Client: Which surface of the target does this minibinder cover?

Consultant: It covers a face of strands and adjoining loops, plus an extended stretch rich in glutamate, valine and threonine, on a DUF3060 domain-containing protein from Frigoribacterium. All structures and outcomes here are computed, with nothing measured in a lab.

Client: The target sequence is: MTRRLSRTLGTLAVLAAALTTTGCTPGDDDATSAPTAPPETVEVTETVYGECVDGVATIVADDLDGPFDLGDCASVSIVGVDGSITLGEVEQLVLEGDRNTVVVADVGRVAFGGNGNTVEHGGDEPEVVDEGDDNTVTPTG

My 63-residue starting binder is: KMILEKGFKVIARVRIDGFIRLYIAYLDDNDIIWFISYARPEKVFKKSFSEIKKDPNYSFELN

A model of the two together, with the target as the first chain:
């Protein structure tokens, strides 16, 4: 249960400081070229973990209650530890956590950022980029 | 709608070589966004706010 955002203050008001850089000190000097552009912002969105939306899924292993099956998804990223995850057809798989076990029907590419993860795959051997330790990629069989 | 506020930690999805990598991110007081690796929290990289807002390879989500 996430309560984002109740945090009020500080939002755009903090970034509005850009308007003060053009203020004049002596009296009421109204510069006709006052900056009118709003402060630059970067949007933060809500997402649903554990679902494939527009070909992208993020799985938080710590939130899983036992083995979890997502099915097909073009791009899957896993965080957290000690997950047991089953996937279908995947193009890119990333394991950012530790000690996760993944069984995937077919996967094109796998990247490991964490440690101690295992990927069992069907289909052809995937391309592997391993930046961690003790990670294993093994054909199912 | 939420925006990235100074000091708030969010999730960043960063596309690198076709993979979507995940970081914890926050905007500091100097308009620098810090990206802290989930796998190796001691690994941190930084990007300026202006670099990020124009780069489609970066997106941010509520934690």
């Amino acid at each position: 249960m996430t309560r984002r955002l109740s945090r009020t203050l500080g939002t755009l008001a903090v970034l509005a400081a850009a308007l003060t850089t053009t203020g004049c000190t002596p009296g009421d000097d109204d510069a006709t070229s006052a900056p009118t552009a709003p402060p630059e912002t970067v949007e933060v969105t809500e997402t649903v973990y554990g679902e494939c939306v527009d070909g992208v899924a993020t799985i938080v292993a710590d939130d899983l209650d036992g083995p979890f099956d997502l099915g097909d998804c073009a791009s899957v990223s896993i965080v957290g530890v000690d997950g047991s995850i089953t996937l279908g057809e995947v193009e890119q798989l990333v394991l950012e956590g530790d000690r996760n076990t993944v069984v995937v029907a077919d996967v094109g590419r796998v990247a490991f950022g964490g440690n101690g993860n295992t990927v069992e795959h069907g289909g052809d051997e995937p391309e592997v980029v391993d930046e961690g330790d003790d990670n294993t990629v093994t054909p199912t069989g | 709608k939420m925006i990235l506020e100074k000091g708030f930690k969010v999730i960043a999805r960063v596309r690198i070589d076709g993979f979507i990598r995940l970081y914890i991110a926050y905007l500091d007081d100097n308009d620098i966004i810090w990206f802290i690796s989930y796998a190796r929290p001691e690994k941190v990289f930084k990007k300026s706010f202006s670099e990020i807002k124009k780069d489609p390879n970066y997106s941010f989500e509520l934690n």

Would ordering K53→A give me a better binder than I have now?

Consultant: Yes, a better one is predicted, and it becomes the working design. In the binder's helix, alanine rests against target E40 just as lysine does, so the contacts don't explain the gain.

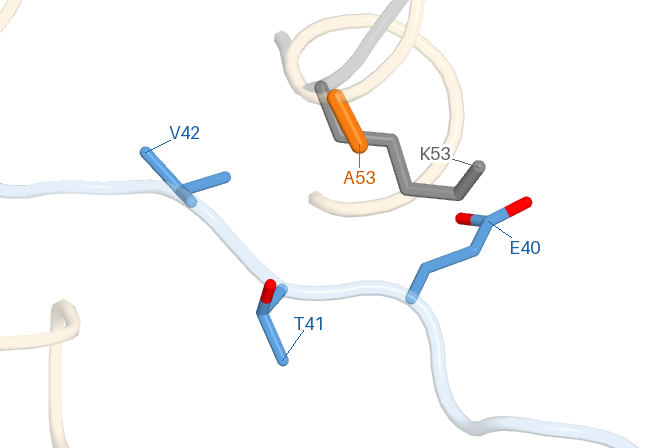
K53→A near target E40, T41 and V42, with the old side chain gray, the new one orange and target residues blue. Dashes in these pictures mark polar contacts in a single prediction; the description keeps to bonds found in a majority of the models.

Client: What happens to binding with F8→Y and R21→G?

Consultant: It likely drops sharply, and no reliable pose emerges. Binder loop residue F8 has no steady contact to lose, whereas R21, on the second strand, forms salt bridges with target E96 and E131. Losing those is the probable cause, though the swaps come together.

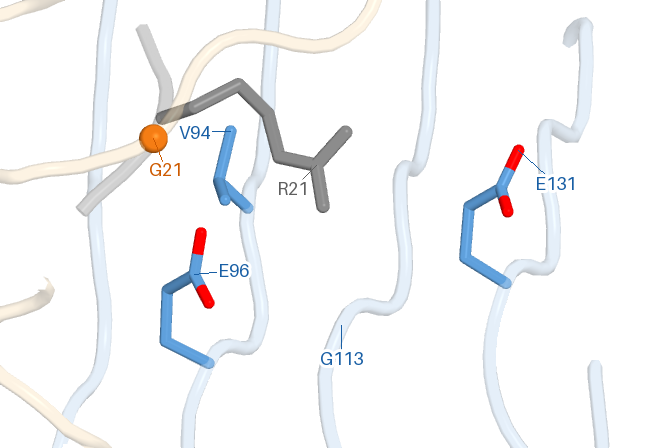
R21→G with target V94, E96, G113 and E131.

Client: Estimate whether S50→H improves, impairs or maintains binding.

Consultant: Likely maintains. The helix serine only grazes target E40, while histidine lies against it and adds a hydrogen bond. That brings no clear benefit, so serine stays.

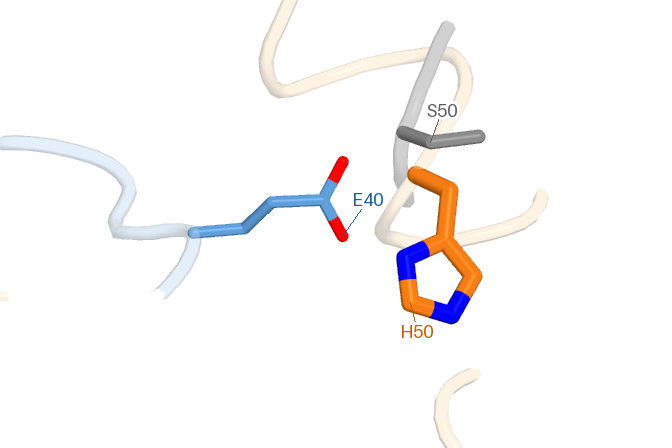
S50→H beside target E40.

Client: Would F19→W with F49→Y give me a better binder?

Consultant: Yes, by prediction, and both swaps carry forward. On the second strand, tryptophan covers the same target patch around V94 and A111 and also reaches V129. In the helix, tyrosine gives up target E40 but keeps T41 and V42, adding a hydrogen bond to the V42 backbone. Either swap could account for the gain.

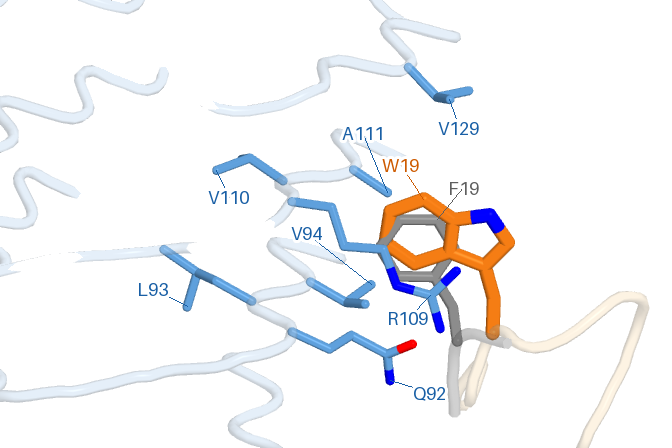
F19→W among target Q92, V94, R109, A111 and V129.

Client: What happens to binding in the V10→S candidate?

Consultant: It likely goes down. Valine on the binder's first strand sits against target V44, which serine hardly reaches, and the pose shifts. A small polar side chain seems a poor partner for that hydrophobic spot.

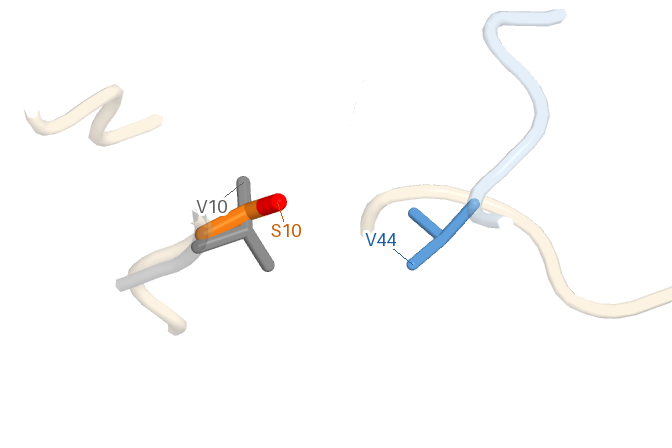
V10→S near target V44, with the old binder laid onto the new pose.

Client: Does E61→H improve, impair or maintain binding?

Consultant: Likely improves, so it joins the working design. On the fifth strand, histidine keeps glutamate's contact with target T47 and adds a hydrogen bond to it. Removing a negative charge beside this acidic stretch may also help.

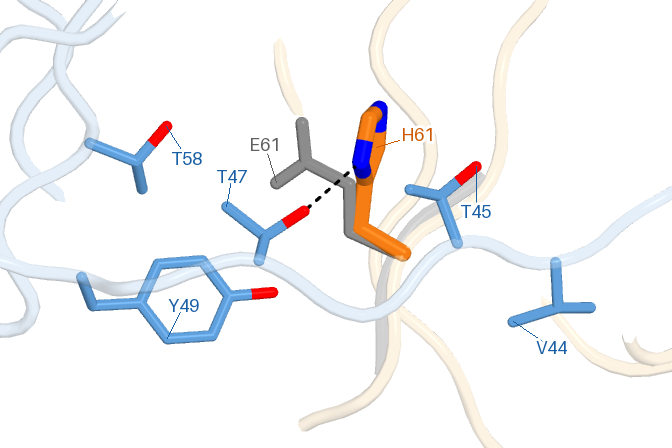
E61→H with target T45, T47 and Y49.

Client: Would ordering A39→L with L62→I get me a better binder?

Consultant: No, an equivalent one is expected, and neither loop swap is kept. The pose shifts, and binder position 39 trades target G114 for V81, G97 and D98. Isoleucine at 62 still meets target V44 and E46. The rearrangements appear to balance out.

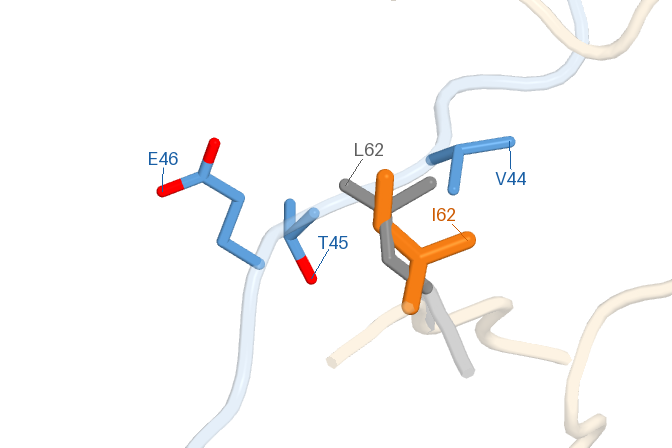
L62→I near target V44, T45 and E46, with the old binder laid onto the new pose.

Client: What happens to binding with R21→K and F60→L?

Consultant: It likely falls a long way. Leucine preserves the fifth strand's contacts with target V42, V44 and T45, but lysine loses the bridges to target E96 and E131. This suggests that charge alone cannot replace arginine's reach and broad tip, although the smaller leucine may contribute.

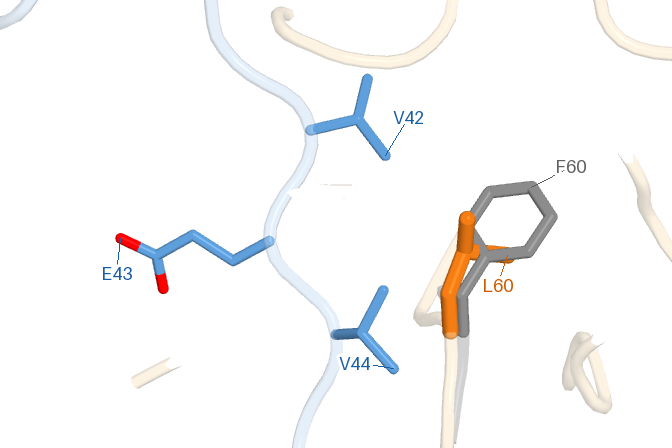
F60→L beside target V42, E43 and V44.

Client: What is your estimate for W19→Q with R21→Y?

Consultant: Likely impairs binding. Glutamine hydrogen-bonds to target Q92 but lets go of V110 and V129. Tyrosine leans on target V94 and E96 without the salt bridges, and the pose moves. Both losses plausibly matter.

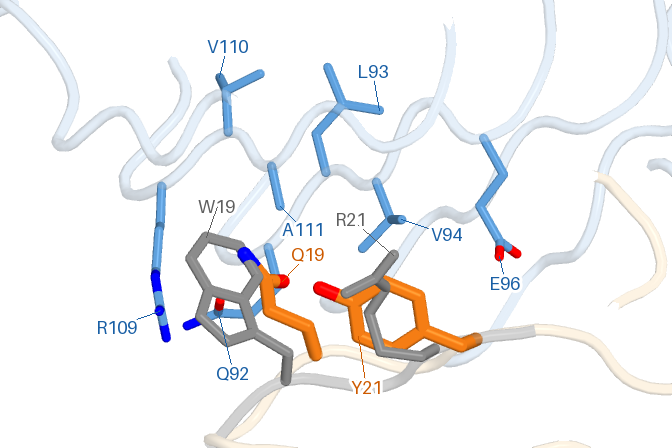
W19→Q and R21→Y with target Q92, V94, E96, R109 and A111.

Client: Would F60→Y be a better binder to order?

Consultant: No, it is predicted to be worse. Either ring contacts target V42 and V44, and the backbone pairing with T45 survives. The added hydroxyl may sit poorly by those valines, and binder I52 loses touch with target V42, but the cause is unclear.

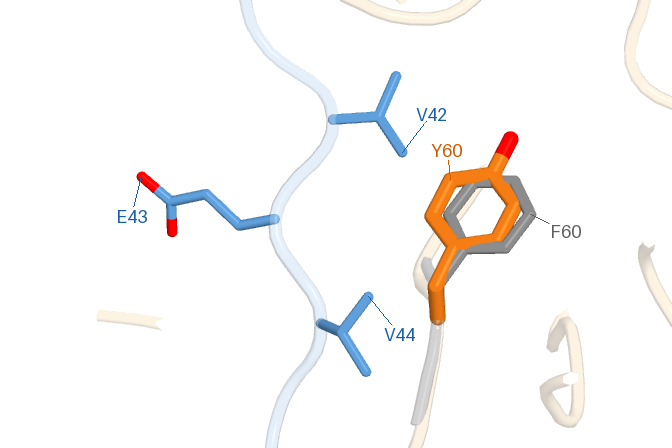
F60→Y beside target V42, E43 and V44.

Client: What happens to binding with R21→M alone?

Consultant: It likely goes down steeply. Uncharged methionine cannot bridge to target E96 and E131, and only brushes V94 and E96. The pose shifts, and neighbouring binder L22 loses its hold on target S77, V79 and E96. This single swap points to arginine as an anchor for the strand.

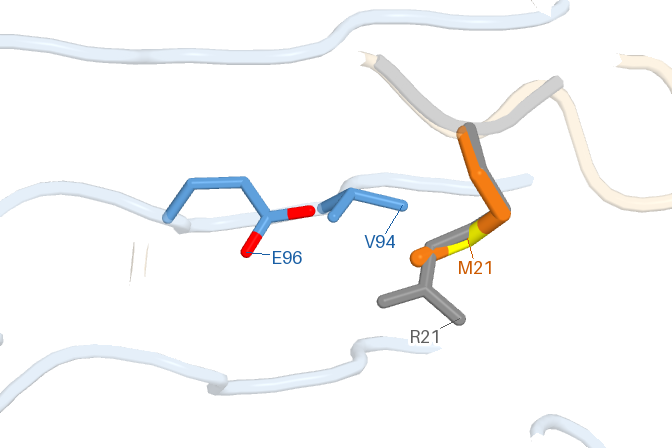
R21→M near target V94 and E96, with the old binder laid onto the new pose.

Client: Estimate the effect of I20→N with H61→N.

Consultant: Likely impairs binding. On the second strand, asparagine at 20 gains a hydrogen bond to target S75, while asparagine at 61 loses histidine's bond to target T47. That loss may outweigh the gain, or position 20 may prefer isoleucine, whose branched shape suits strands.

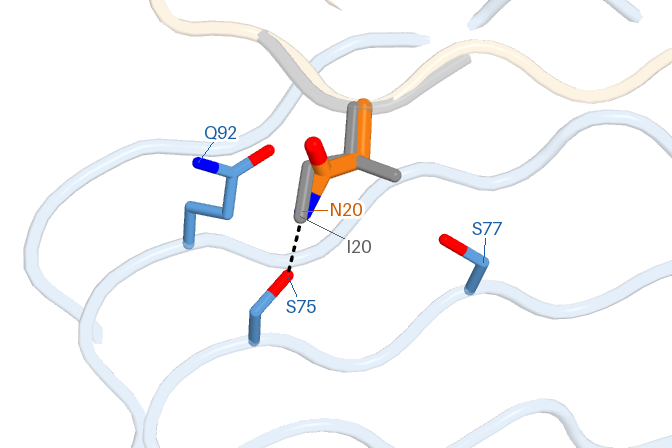
I20→N with target S75, S77 and Q92.

Client: Would ordering M2→V with I20→R improve on the working design?

Consultant: No, the modelled binder is worse. Loop position 2 keeps its backbone pairing with target V44, and arginine adds contact with target V56 and a hydrogen bond to S75. However, the pose shifts, and binder H61 moves its hydrogen bond from target T47 to T45. These contacts leave the decline unexplained.

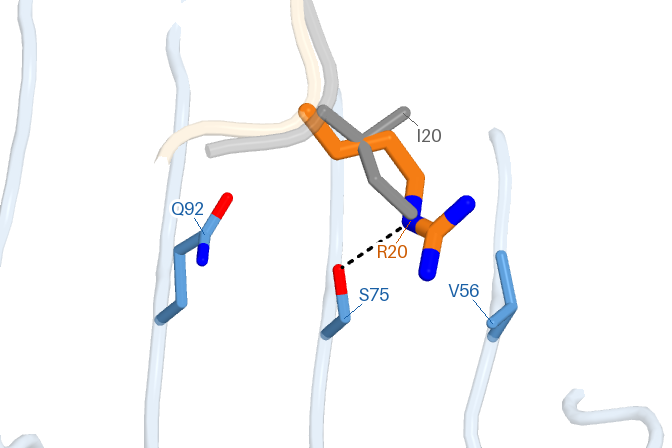
I20→R near target V56, S75 and Q92, with the old binder laid onto the new pose.

Client: What happens to binding with R21→Y and L22→Y?

Consultant: It likely plunges, and the candidate has no trustworthy pose. Tyrosine at 21 cannot form arginine's salt bridges. A bulky ring at 22 might also crowd target T58, S77 and V79, where leucine fits, but that is inference from the old contacts.

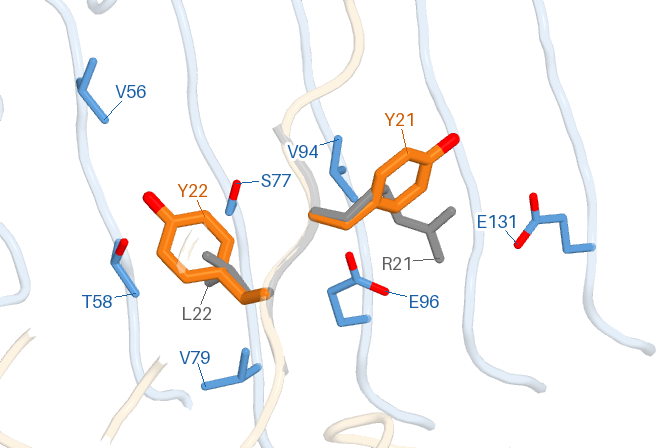
R21→Y and L22→Y laid onto the earlier design's pose, with target T58, S77, V79, E96 and E131.

Client: Do R21→D and L62→E improve, impair or maintain binding?

Consultant: They likely impair it severely. Aspartate puts a negative charge close to target E96, presumably turning attraction into repulsion. Glutamate at 62 keeps the backbone hydrogen bonds, but loses leucine's contact with target V44 and lies against the acidic E46.

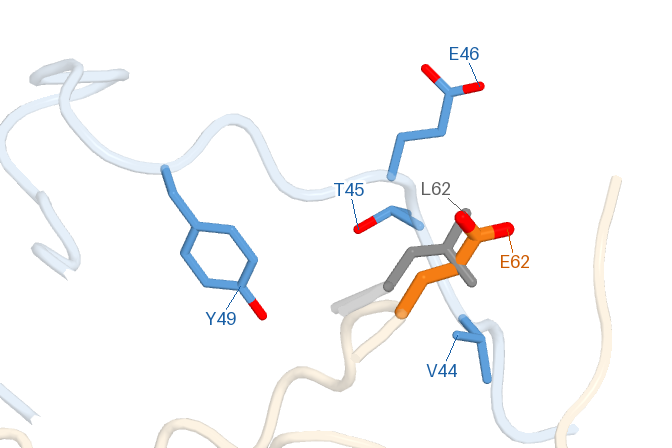
L62→E with target V44, T45, E46 and Y49.

Client: Would W19→F with L22→V give me a better binder?

Consultant: Yes, that is the prediction, and both enter the working design. Phenylalanine, the starting residue, covers the same target patch as tryptophan. Valine releases target T58 and S77 but keeps V79 and the backbone hydrogen bond to E96. The pose shifts, and binder R21 gains contact with target V94. Smaller side chains may let the strand settle better, though neither swap can take the credit alone.

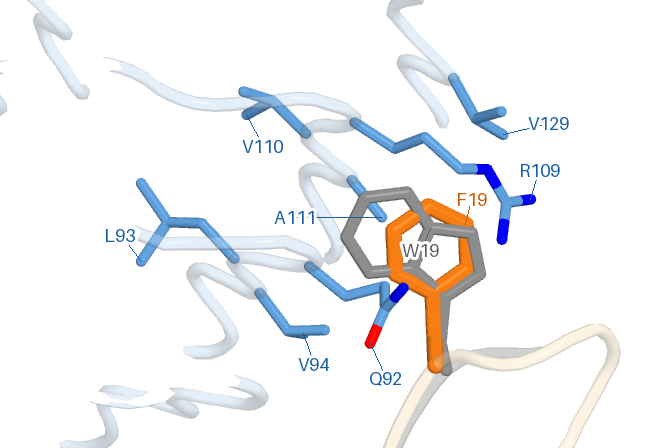
W19→F among target Q92, V94, R109, A111 and V129, with the old binder laid onto the new pose.

Client: What happens to binding with K1→P and M2→I?

Consultant: It likely stays put, so neither is adopted. At the binder's N-terminus, proline skims target E43 as lysine does. Isoleucine reproduces methionine's packing and backbone pairing with target V44.

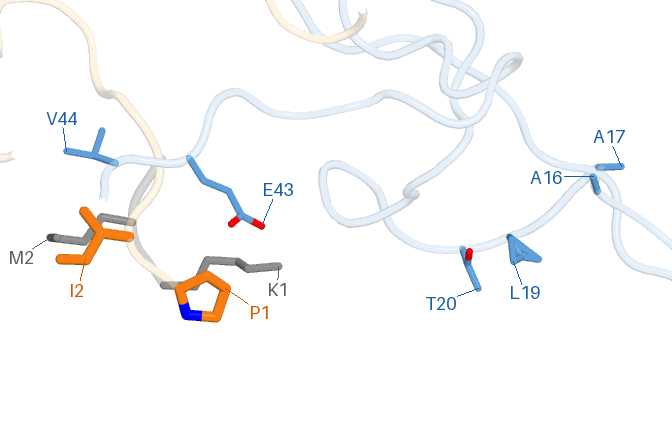
K1→P and M2→I with target residues including E43 and V44.

Client: And your estimate for K1→N with F8→K?

Consultant: Likely maintains binding, leaving the working design unchanged. Asparagine gains a hydrogen bond to target E43, while binder M2 stops packing against target V44. Position 8 has no lasting contact with either side chain.

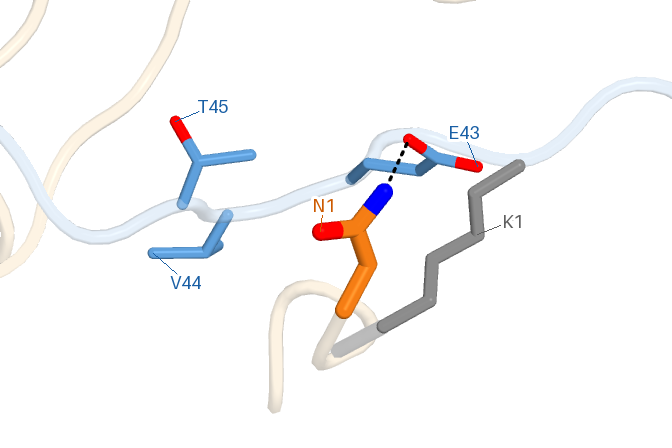
K1→N beside target E43, V44 and T45.

Client: Which candidate comes out best overall?

Consultant: The one carrying L22→V, F49→Y, K53→A and E61→H relative to the start. It is predicted to bind far better than the starting design, with a confidently modelled interface.

Its sequence is: KMILEKGFKVIARVRIDGFIRVYIAYLDDNDIIWFISYARPEKVFKKSYSEIAKDPNYSFHLN

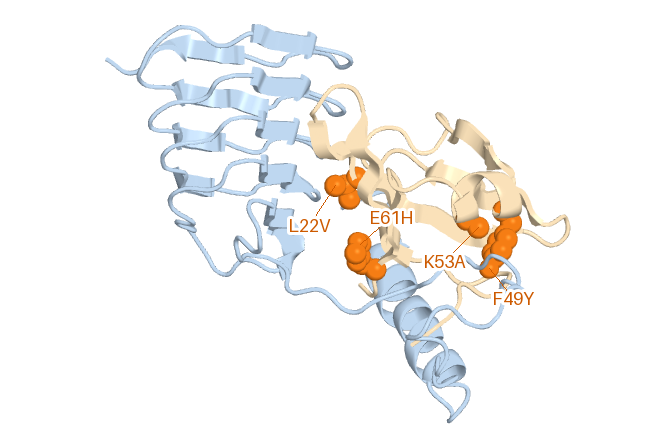
The whole final complex, with the target pale blue, the binder pale orange and side chains that differ from the start as orange spheres.

Client: So what does this target want from a binder?

Consultant: Above all, the predictions favor arginine at binder position 21, bridging target E96 and E131. Every candidate that replaces it fares worse, usually by a lot. Beside it, they favor an aromatic ring at 19 over target V94, A111 and V129, and a compact hydrophobic residue at 22 against V79. Phenylalanine with valine is the best pairing tried.

Along the target's extended stretch, the binder's backbone pairs with V42, V44 and T45, while its hydrophobic L4, V10, F60 and L62 cover the valines. The favored design also has tyrosine at 49 bonding to the target backbone, alanine at 53, and histidine at 61 near target T45 and T47.

The predictions argue against serine at 10 and tyrosine at 60. Less certainly, since those swaps come in pairs, they disfavor polar residues at 20 and acidic ones facing the target's glutamates. Binder positions 1, 2, 8 and 50 tolerate some change, but an extra hydrogen bond from 1 or 50 brings no predicted gain in binding.